The target is a WXG100 family type VII secretion target from Gammaproteobacteria.

Target sequence: MNKLNNITLTEYDFRQLNLMKETLGAYVENKIPLNVLIDRLRDLLDCLQDVNNEWKEQFYEHWLSLEQVYAVALDRNEPQSQYESYINDSVKGMDSLLGL

Starting antibody Fv, numbered sequentially along each chain: VH: EVQLVESGGGLVQPGGSLRLSCAASGFTLSDYNMHWVRQAPGKGLEWVAEFLQKFGFAYYADSVKGRFTISADTSKNTAYLQMNSLRAEDTAVYYCARDLYSYSSRYGLRYFAYWGQGTLVTVSS VL: DIQMTQSPSSLSASVGDRVTITCRASQSISIFLAWYQQKPGKAPKLLIYSASTLQSGVPSRFSGSRSGTDFTLTISSLQPEDFATYYCQQGFGSPLTFGQGTKVEIK

A model of the two together, with the target as the first chain:
């Protein structure tokens, strides 16, 4: 029985959540850059159908932190490494929420 | 009780400057992302700026970037919007707004749960 | 930028009517849409957030729903105090954007 916050997942949502986990892992392993992580997670979050709104809100908060860091760093012409602690906190939070 | 009170609006000539204040009570200003939203007379709502409490950074709409600056005085629990190089199209009622959730317990969800009453800025010759 | 297109721009209705207002996002915003009510001379009031969650203190006659990028605000039985302008707002992308508003008037 595939569950998230005690809610049984559809097969479709289970597959989407696993894709999100794989995407996050690819970033952690340096296989994709931050902007690709941000874009892919946004699209996958949108595809979730029966996952409850509280979970989506919690995940979105971490995702938004990544998007804001990326945008601020670009606007200021600053290296991503200046914001590494914020990025790592968000990645850790998303990994926890994706505990499949 | 959460309250936001804007002040500092008025009549100003094009190219002039004005500083708006947003006095907060019932919560600690530094615990929340804060926003400014404006509404031209008879028109819709336009987001102007946000202050991202977690990062200590501000974001601005393209229409005001480089001319407007958010700041805060935590000792007075008050946020400010410094408006420079004002143009006729900046004429609007300006609202300050607070996010629904504290960043310290959750990141902001960018929903405006609390608004001030607004302060009118008129830019004309 | 994510554009929010509201329809209709205005409508006339009677007390007791069911009123439906729609908002379409120009791209995906997941559930991250809020609805606001604004009366003349007043600040906007948050009604619904995350597409369908009712804000505290808002009457249960207000509801929100989502189908893809289409969002709907419904007032099940219009009351005299509901004559106002309604705005949607997306909180998903930067910059934050509002719909152009829907004015609900007495018939």
């Amino acid at each position: 029985m595939n569950k998230l916050n005690n809610i049984t997942l559809t097969e479709y949502d289970f597959r989407q959540l696993n894709l999100m986990k794989e995407t996050l892992g690819a970033y952690v392993e340096n296989k994709i850059p931050l902007n690709v992580l941000i874009d892919r997670l946004r699209d996958l979050l949108d595809c979730l159908q029966d996952v409850n709104n509280e979970w989506k809100e919690q995940f979105y908060e971490h995702w938004l932190s990544l998007e804001q860091v990326y945008a601020v760093a670009l606007d200021r012409n600053e290296p991503q490494s200046q914001y590494e602690s914020y990025i790592n906190d968000s990645v850790k939070g998303m990994d926890s929420l994706l505990g499949l | 009780e959460v309250q936001l009170v804007e002040s500092g609006g008025g009549l100003v000539q094009p190219g002039g400057s004005l500083r708006l204040s947003c006095a907060a009570s019932g919560f600690t200003l530094s615990d929340y992302n804060m926003h400014w939203v404006r509404q031209a007379p008879g028109k819709g709502l336009e987001w102007v700026a946000e202050f991202l409490q977690k990062f200590g950074f501000a974001y601005y709409a393209d229409s005001v970037k480089g001319r407007f600056t958010i700041s805060a005085d935590t000792s007075k629990n008050t946020a400010y919007l410094q408006m420079n190089s004002l143009r006729a199209e900046d004429t609007a009622v300006y609202y300050c707004a607070r996010d629904l959730y504290s960043y310290s317990s959750r990141y902001g969800l960018r929903y405006f749960a609390y608004w001030g009453q607004g302060t009118l800025v008129t830019v004309s010759s | 930028d994510i554009q929010m297109t509201q329809s209709p721009s205005s409508l006339s209705a009677s007390v007791g009517d069911r009123v439906t207002i729609t908002c379409r996002a120009s791209q995906s915003i997941s559930i991250f849409l809020a609805w606001y009510q604004q009366k003349p001379g007043k600040a906007p009031k948050l009604l619904i957030y995350s597409a369908s969650t009712l804000q505290s203190g808002v009457p249960s006659r207000f509801s929100g729903s989502r189908s893809g990028t289409d969002f709907t605000l419904t007032i099940s039985s219009l009351q005299p105090e509901d004559f106002a302008t309604y705005y949607c707002q997306q909180g998903f992308g930067s910059p934050l954007t509002f719909g152009q508003g829907t004015k609900v008037e007495i018939k």

All structures and binding effects here are computed predictions, and none has been measured.

The first candidate carries light-chain F92R, in CDR-L3. F92 rests against target R42 and Y60, and its backbone hydrogen-bonds to Y60. The candidate ranks worse than the starting design, which remains the reference, the best design so far. No reliable complex emerges, but a positive charge beside target R42 is a plausible cause.

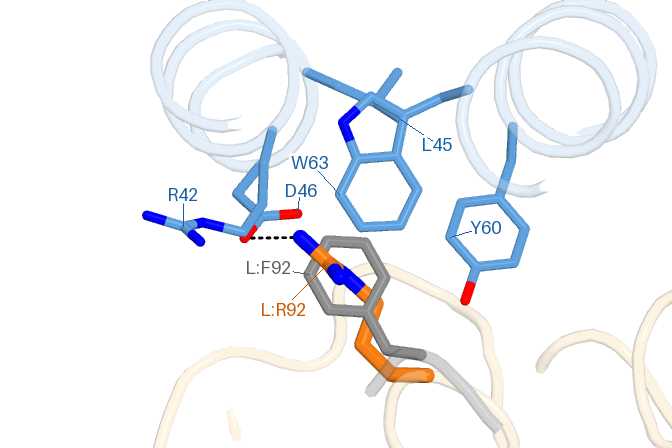
Light-chain F92R near target R42, D46 and Y60, with the old side chain gray, the new one orange and target residues blue. Throughout, dashed lines are the polar contacts of just the one model drawn; the text counts only contacts that most of the models share.

Heavy-chain K54L replaces a CDR-H2 lysine that lies against target Y86. The mutation is predicted to impair binding severely. Its binding mode is uncertain; leucine keeps a hydrocarbon surface, so the missing feature may be lysine's reach or charged tip.

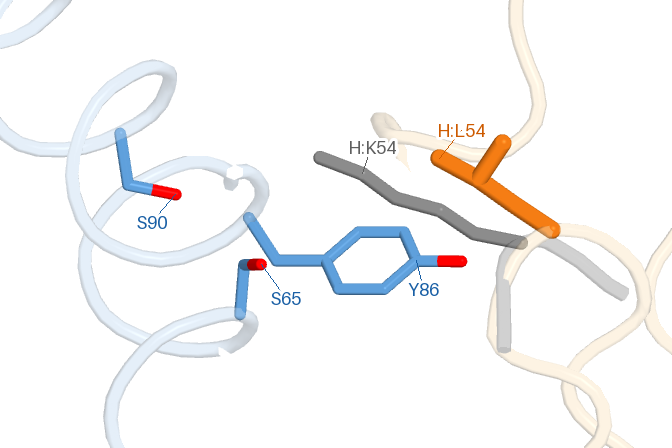
Heavy-chain K54L, overlaid on the reference pose, with target S65, Y86 and S90.

In CDR-L1, light-chain F32S exchanges a ring that contacts target E57 and Y60 for a small polar group. This candidate ranks worse. It cannot be placed with confidence, though serine is probably too short to cover the surface the ring does.

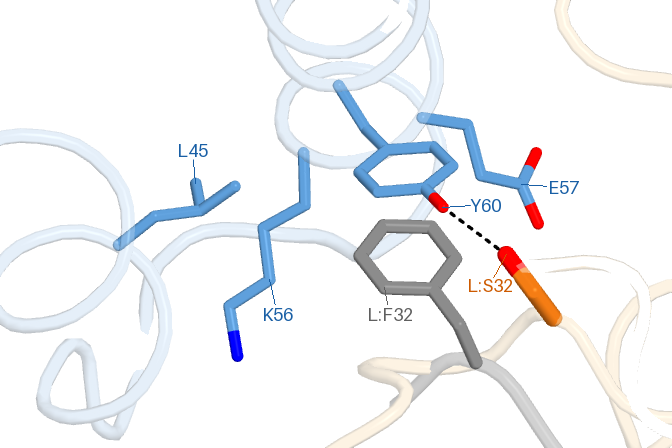
Light-chain F32S with target K56, E57 and Y60.

Heavy-chain K54W puts a large aromatic group in place of the lysine beside target Y86. The result ranks far worse, with no dependable pose. Since leucine also loses, the site seems to prefer a flexible side chain with a polar end to hydrophobic bulk.

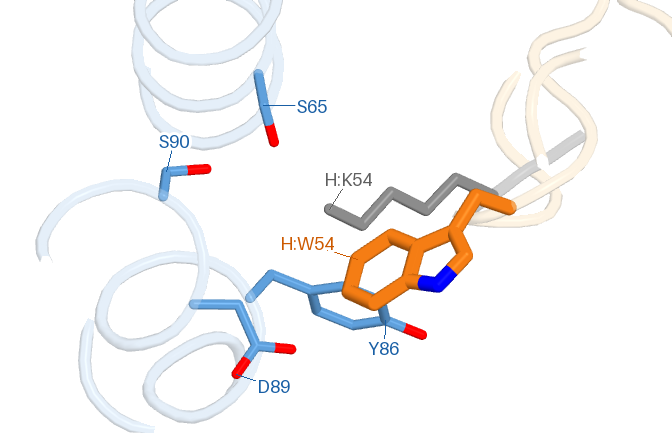
Heavy-chain K54W, overlaid on the reference pose, with target S65, Y86 and D89.

Light-chain I31F enlarges a CDR-L1 residue that sits against target N53 and K56. It is predicted to impair binding strongly. The new contacts are unresolved, but a rigid ring may not fit where the compact isoleucine does.

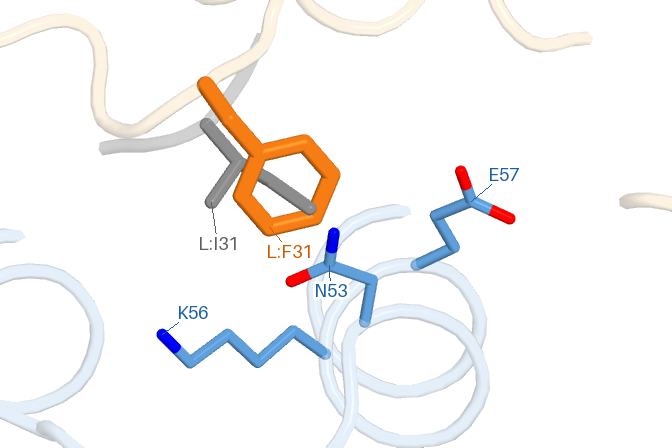
Light-chain I31F with target N53, K56 and E57.

In CDR-H3, heavy-chain R110V shortens and neutralizes a side chain that touches target L64. The candidate ranks worse and yields no trustworthy arrangement. Valine suits a leucine neighbor chemically, but may lack the reach of arginine's long stem.

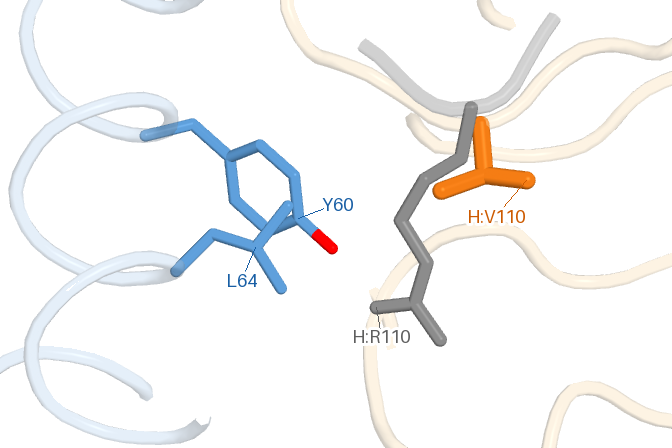
Heavy-chain R110V with target Y60 and L64.

Light-chain F92Y adds a hydroxyl to the ring lying against target R42 and Y60. The mutation is predicted to improve binding, and this candidate becomes the reference. Y92 keeps that packing and the backbone bond to Y60 while gaining a hydrogen bond to target D46. Unlike arginine, tyrosine adds a donor without giving up the ring, which likely explains the gain.

Contacts also change across the interface and may contribute. Heavy-chain F55 leaves target S65, meets V72 and Y83, and forms a backbone hydrogen bond with R76. Heavy-chain F57 loses target Y83, and heavy-chain Y59 loses target V72.

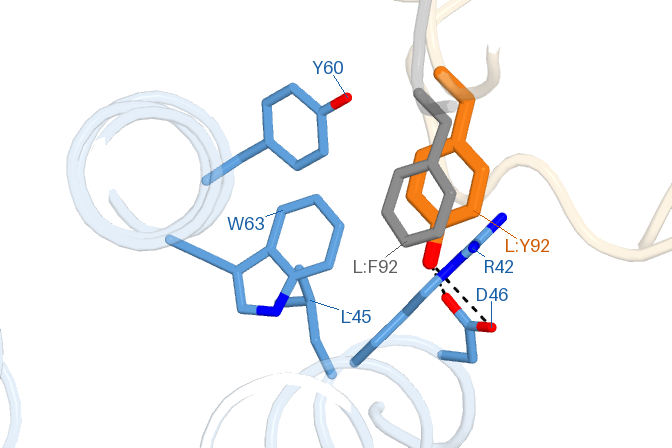
Light-chain F92Y with target R42, D46 and Y60.

Heavy-chain L109R introduces a positive charge at a CDR-H3 position packed against target E57 and Y60. It ranks far worse than the reference. No reliable structure shows why; perhaps leucine's snug nonpolar fit is worth more than a possible pairing with the glutamate.

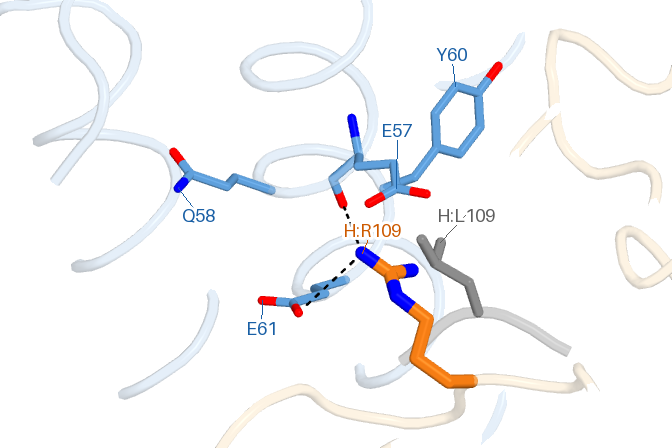
Heavy-chain L109R with target E57, Y60 and E61.

Light-chain G91E adds an acidic side chain in CDR-L3, where glycine only grazes target Y60 in the reference. The mutation is predicted to impair binding sharply, and the pose is uncertain. There may be no room for glutamate, or the loop may need glycine's backbone freedom.

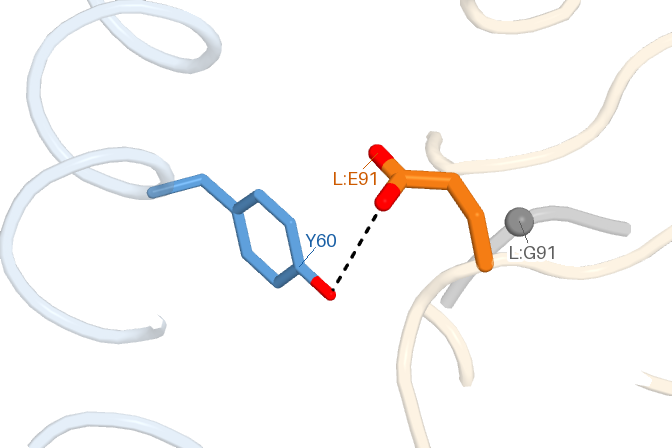
Light-chain G91E beside target Y60.

Heavy-chain Y107G removes a CDR-H3 ring that contacts target L64 and Q68 in the reference. The candidate ranks better and becomes the reference, retaining light-chain F92Y. G107 makes only glancing contact with target E61, so the contacts do not explain the gain. Relief of crowding or loop strain is one possibility.

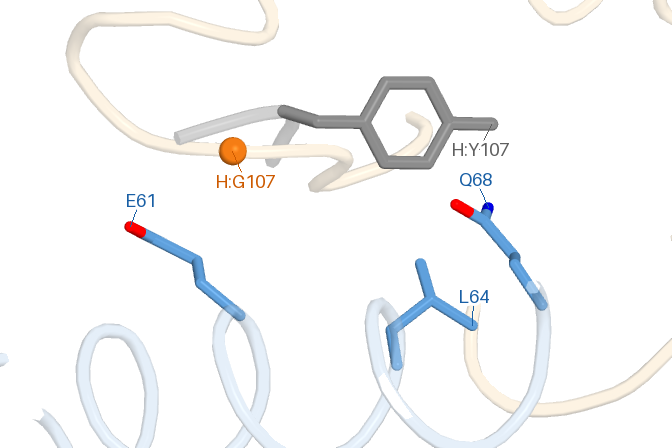
Heavy-chain Y107G with target E61, L64 and Q68.

Light-chain S30D places a carboxylate in CDR-L1, where serine just brushes target L45, D46 and K56. It is predicted to improve binding and joins the two retained mutations in a new reference. D30 packs against target K56 and forms a salt bridge with it. That pairing apparently outweighs the repulsion expected from nearby target D46.

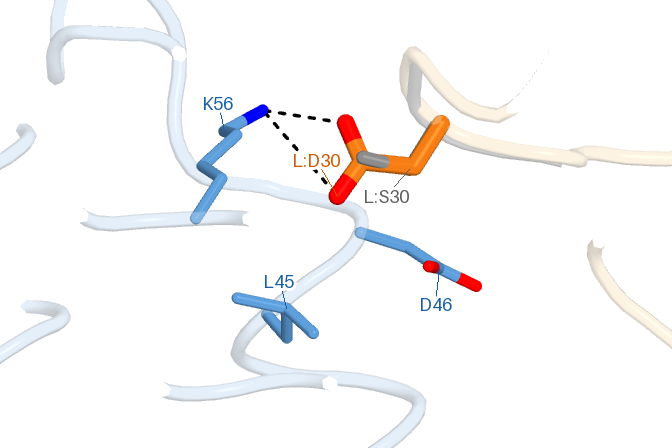
Light-chain S30D with target L45, D46 and K56.

Heavy-chain F55Q substitutes an amide for the CDR-H2 ring nestled among target V69, V72, Y83 and Y86; F55 also has a backbone hydrogen bond with target R76. This candidate ranks far worse. Its placement is unreliable, but glutamine is probably a poor match for such a hydrophobic patch.

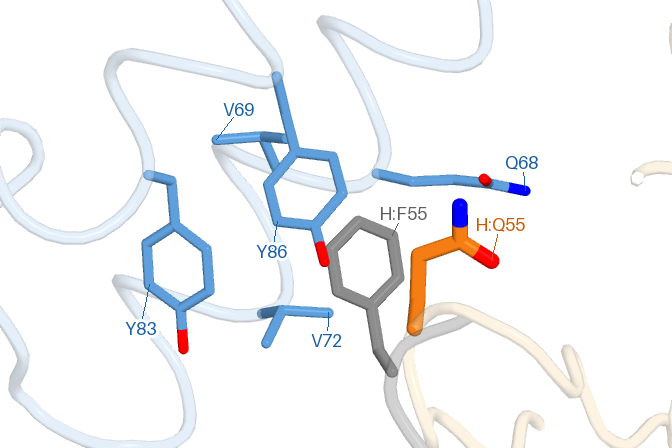
Heavy-chain F55Q, overlaid on the reference pose, with target V69, V72, Y83 and Y86.

Light-chain F32I swaps the ring against target E57 and Y60 for a branched aliphatic group. The mutation is predicted to impair binding greatly. I32 still contacts Y60 but loses E57, and target Y60 also loses its hydrogen bonds to heavy-chain R110 and the backbone of light-chain G91. Together with the serine result, this suggests that the flat ring matters, perhaps by organizing the contacts around Y60.

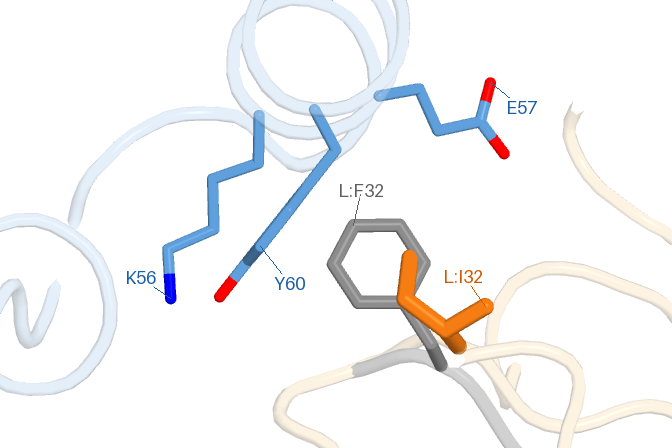
Light-chain F32I with target K56, E57 and Y60.

Light-chain Y49H changes a framework residue in marginal contact with target E57. The candidate ranks worse. H49 touches E57 just as lightly, so the contacts leave the loss unexplained.

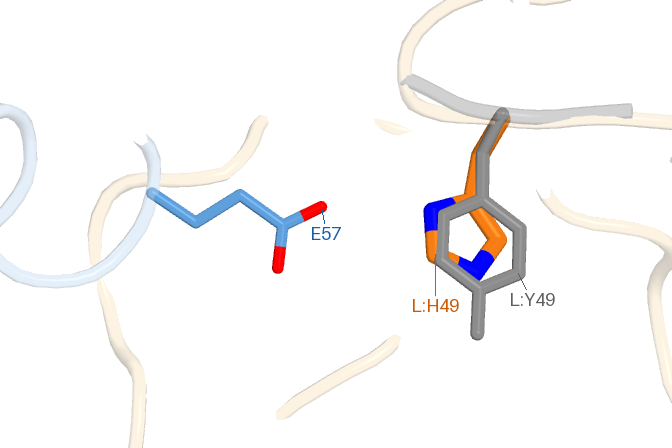
Light-chain Y49H beside target E57.

Heavy-chain R110L replaces an arginine that now hydrogen-bonds to target Y60 as well as lying against L64. The result ranks far worse. Leucine retains the L64 contact but cannot make the hydrogen bond, the binder shifts on the target, and light-chain G91 loses its backbone bond to Y60. With valine also disfavored, this position appears to need both length and a polar tip.

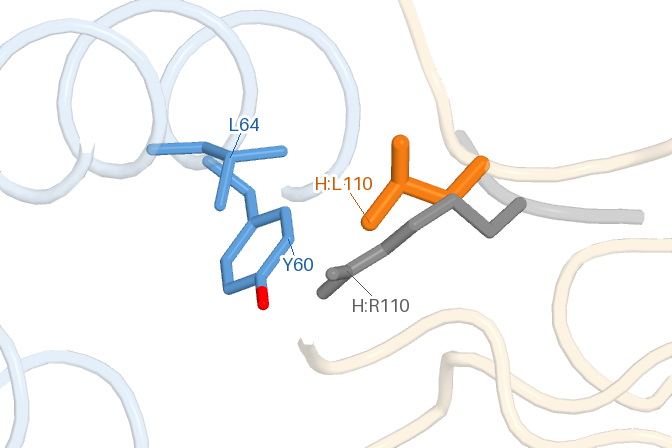
Heavy-chain R110L with target Y60 and L64.

Heavy-chain G108V adds a branched side chain in CDR-H3, where glycine skims target Y60 and L64. It is predicted to impair binding heavily. V108 packs against target L64, while heavy-chain K54 loses a hydrogen bond to target S65. Valine may restrict the loop or displace its neighbors at a cost greater than the added packing repays.

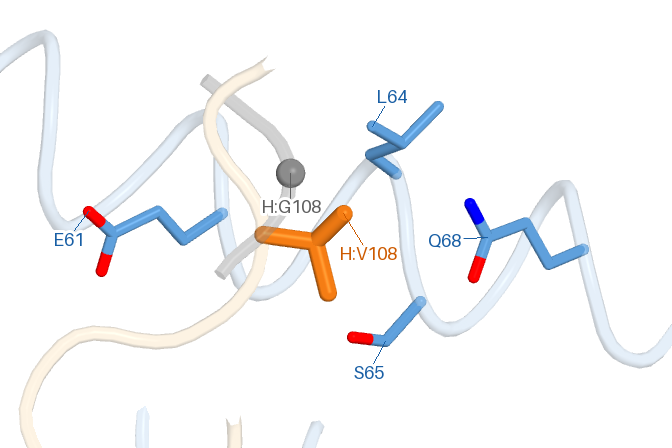
Heavy-chain G108V with target E61, L64, S65 and Q68.

The best design combines light-chain F92Y, heavy-chain Y107G and light-chain S30D. It ranks far better than the starting design, and its interface is predicted with confidence.

Final sequence: VH: EVQLVESGGGLVQPGGSLRLSCAASGFTLSDYNMHWVRQAPGKGLEWVAEFLQKFGFAYYADSVKGRFTISADTSKNTAYLQMNSLRAEDTAVYYCARDLYSYSSRGGLRYFAYWGQGTLVTVSS VL: DIQMTQSPSSLSASVGDRVTITCRASQSIDIFLAWYQQKPGKAPKLLIYSASTLQSGVPSRFSGSRSGTDFTLTISSLQPEDFATYYCQQGYGSPLTFGQGTKVEIK

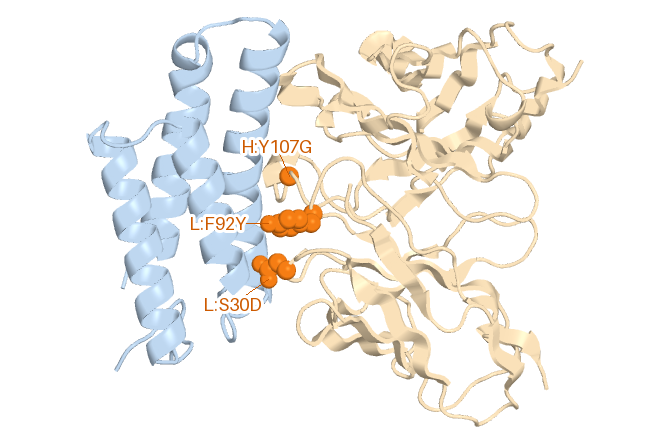
The whole final complex, with the target pale blue, the binder pale orange and side chains that differ from the start as orange spheres.

The predictions favor a binder that surrounds Y60 on the target's helical surface with rings and hydrogen bonds. Light-chain F32 and Y92 supply the rings, with the tyrosine also bonding to target D46. Heavy-chain R110 and the backbones of light-chain G91 and Y92 supply the hydrogen bonds to Y60. Farther along, the target patch of V69, V72, Y83 and Y86 favors the hydrophobic ring of heavy-chain F55, beside a long, polar-tipped K54 that reaches target S65.

Around target N53, K56, E57 and E61, the predictions favor an acid at light-chain position 30 and compact aliphatic side chains at light-chain I31 and heavy-chain L109. Heavy-chain R106 forms modelled salt bridges with both glutamates, although no candidate tests it. Glycine is preferred over the alternatives examined at heavy-chain positions 107 and 108 and light-chain position 91, and tyrosine over histidine at light-chain position 49.

For predicted binding, the changes to avoid are removing the rings at light-chain 32 and 92 or heavy-chain 55, making heavy-chain K54 or R110 hydrophobic, and adding bulk at light-chain I31 or G91 or heavy-chain G108. An opposite charge nearby is not enough to justify a charged residue: aspartate is favored where it replaces a lightly engaged serine, while arginine is disfavored where it replaces a packed leucine.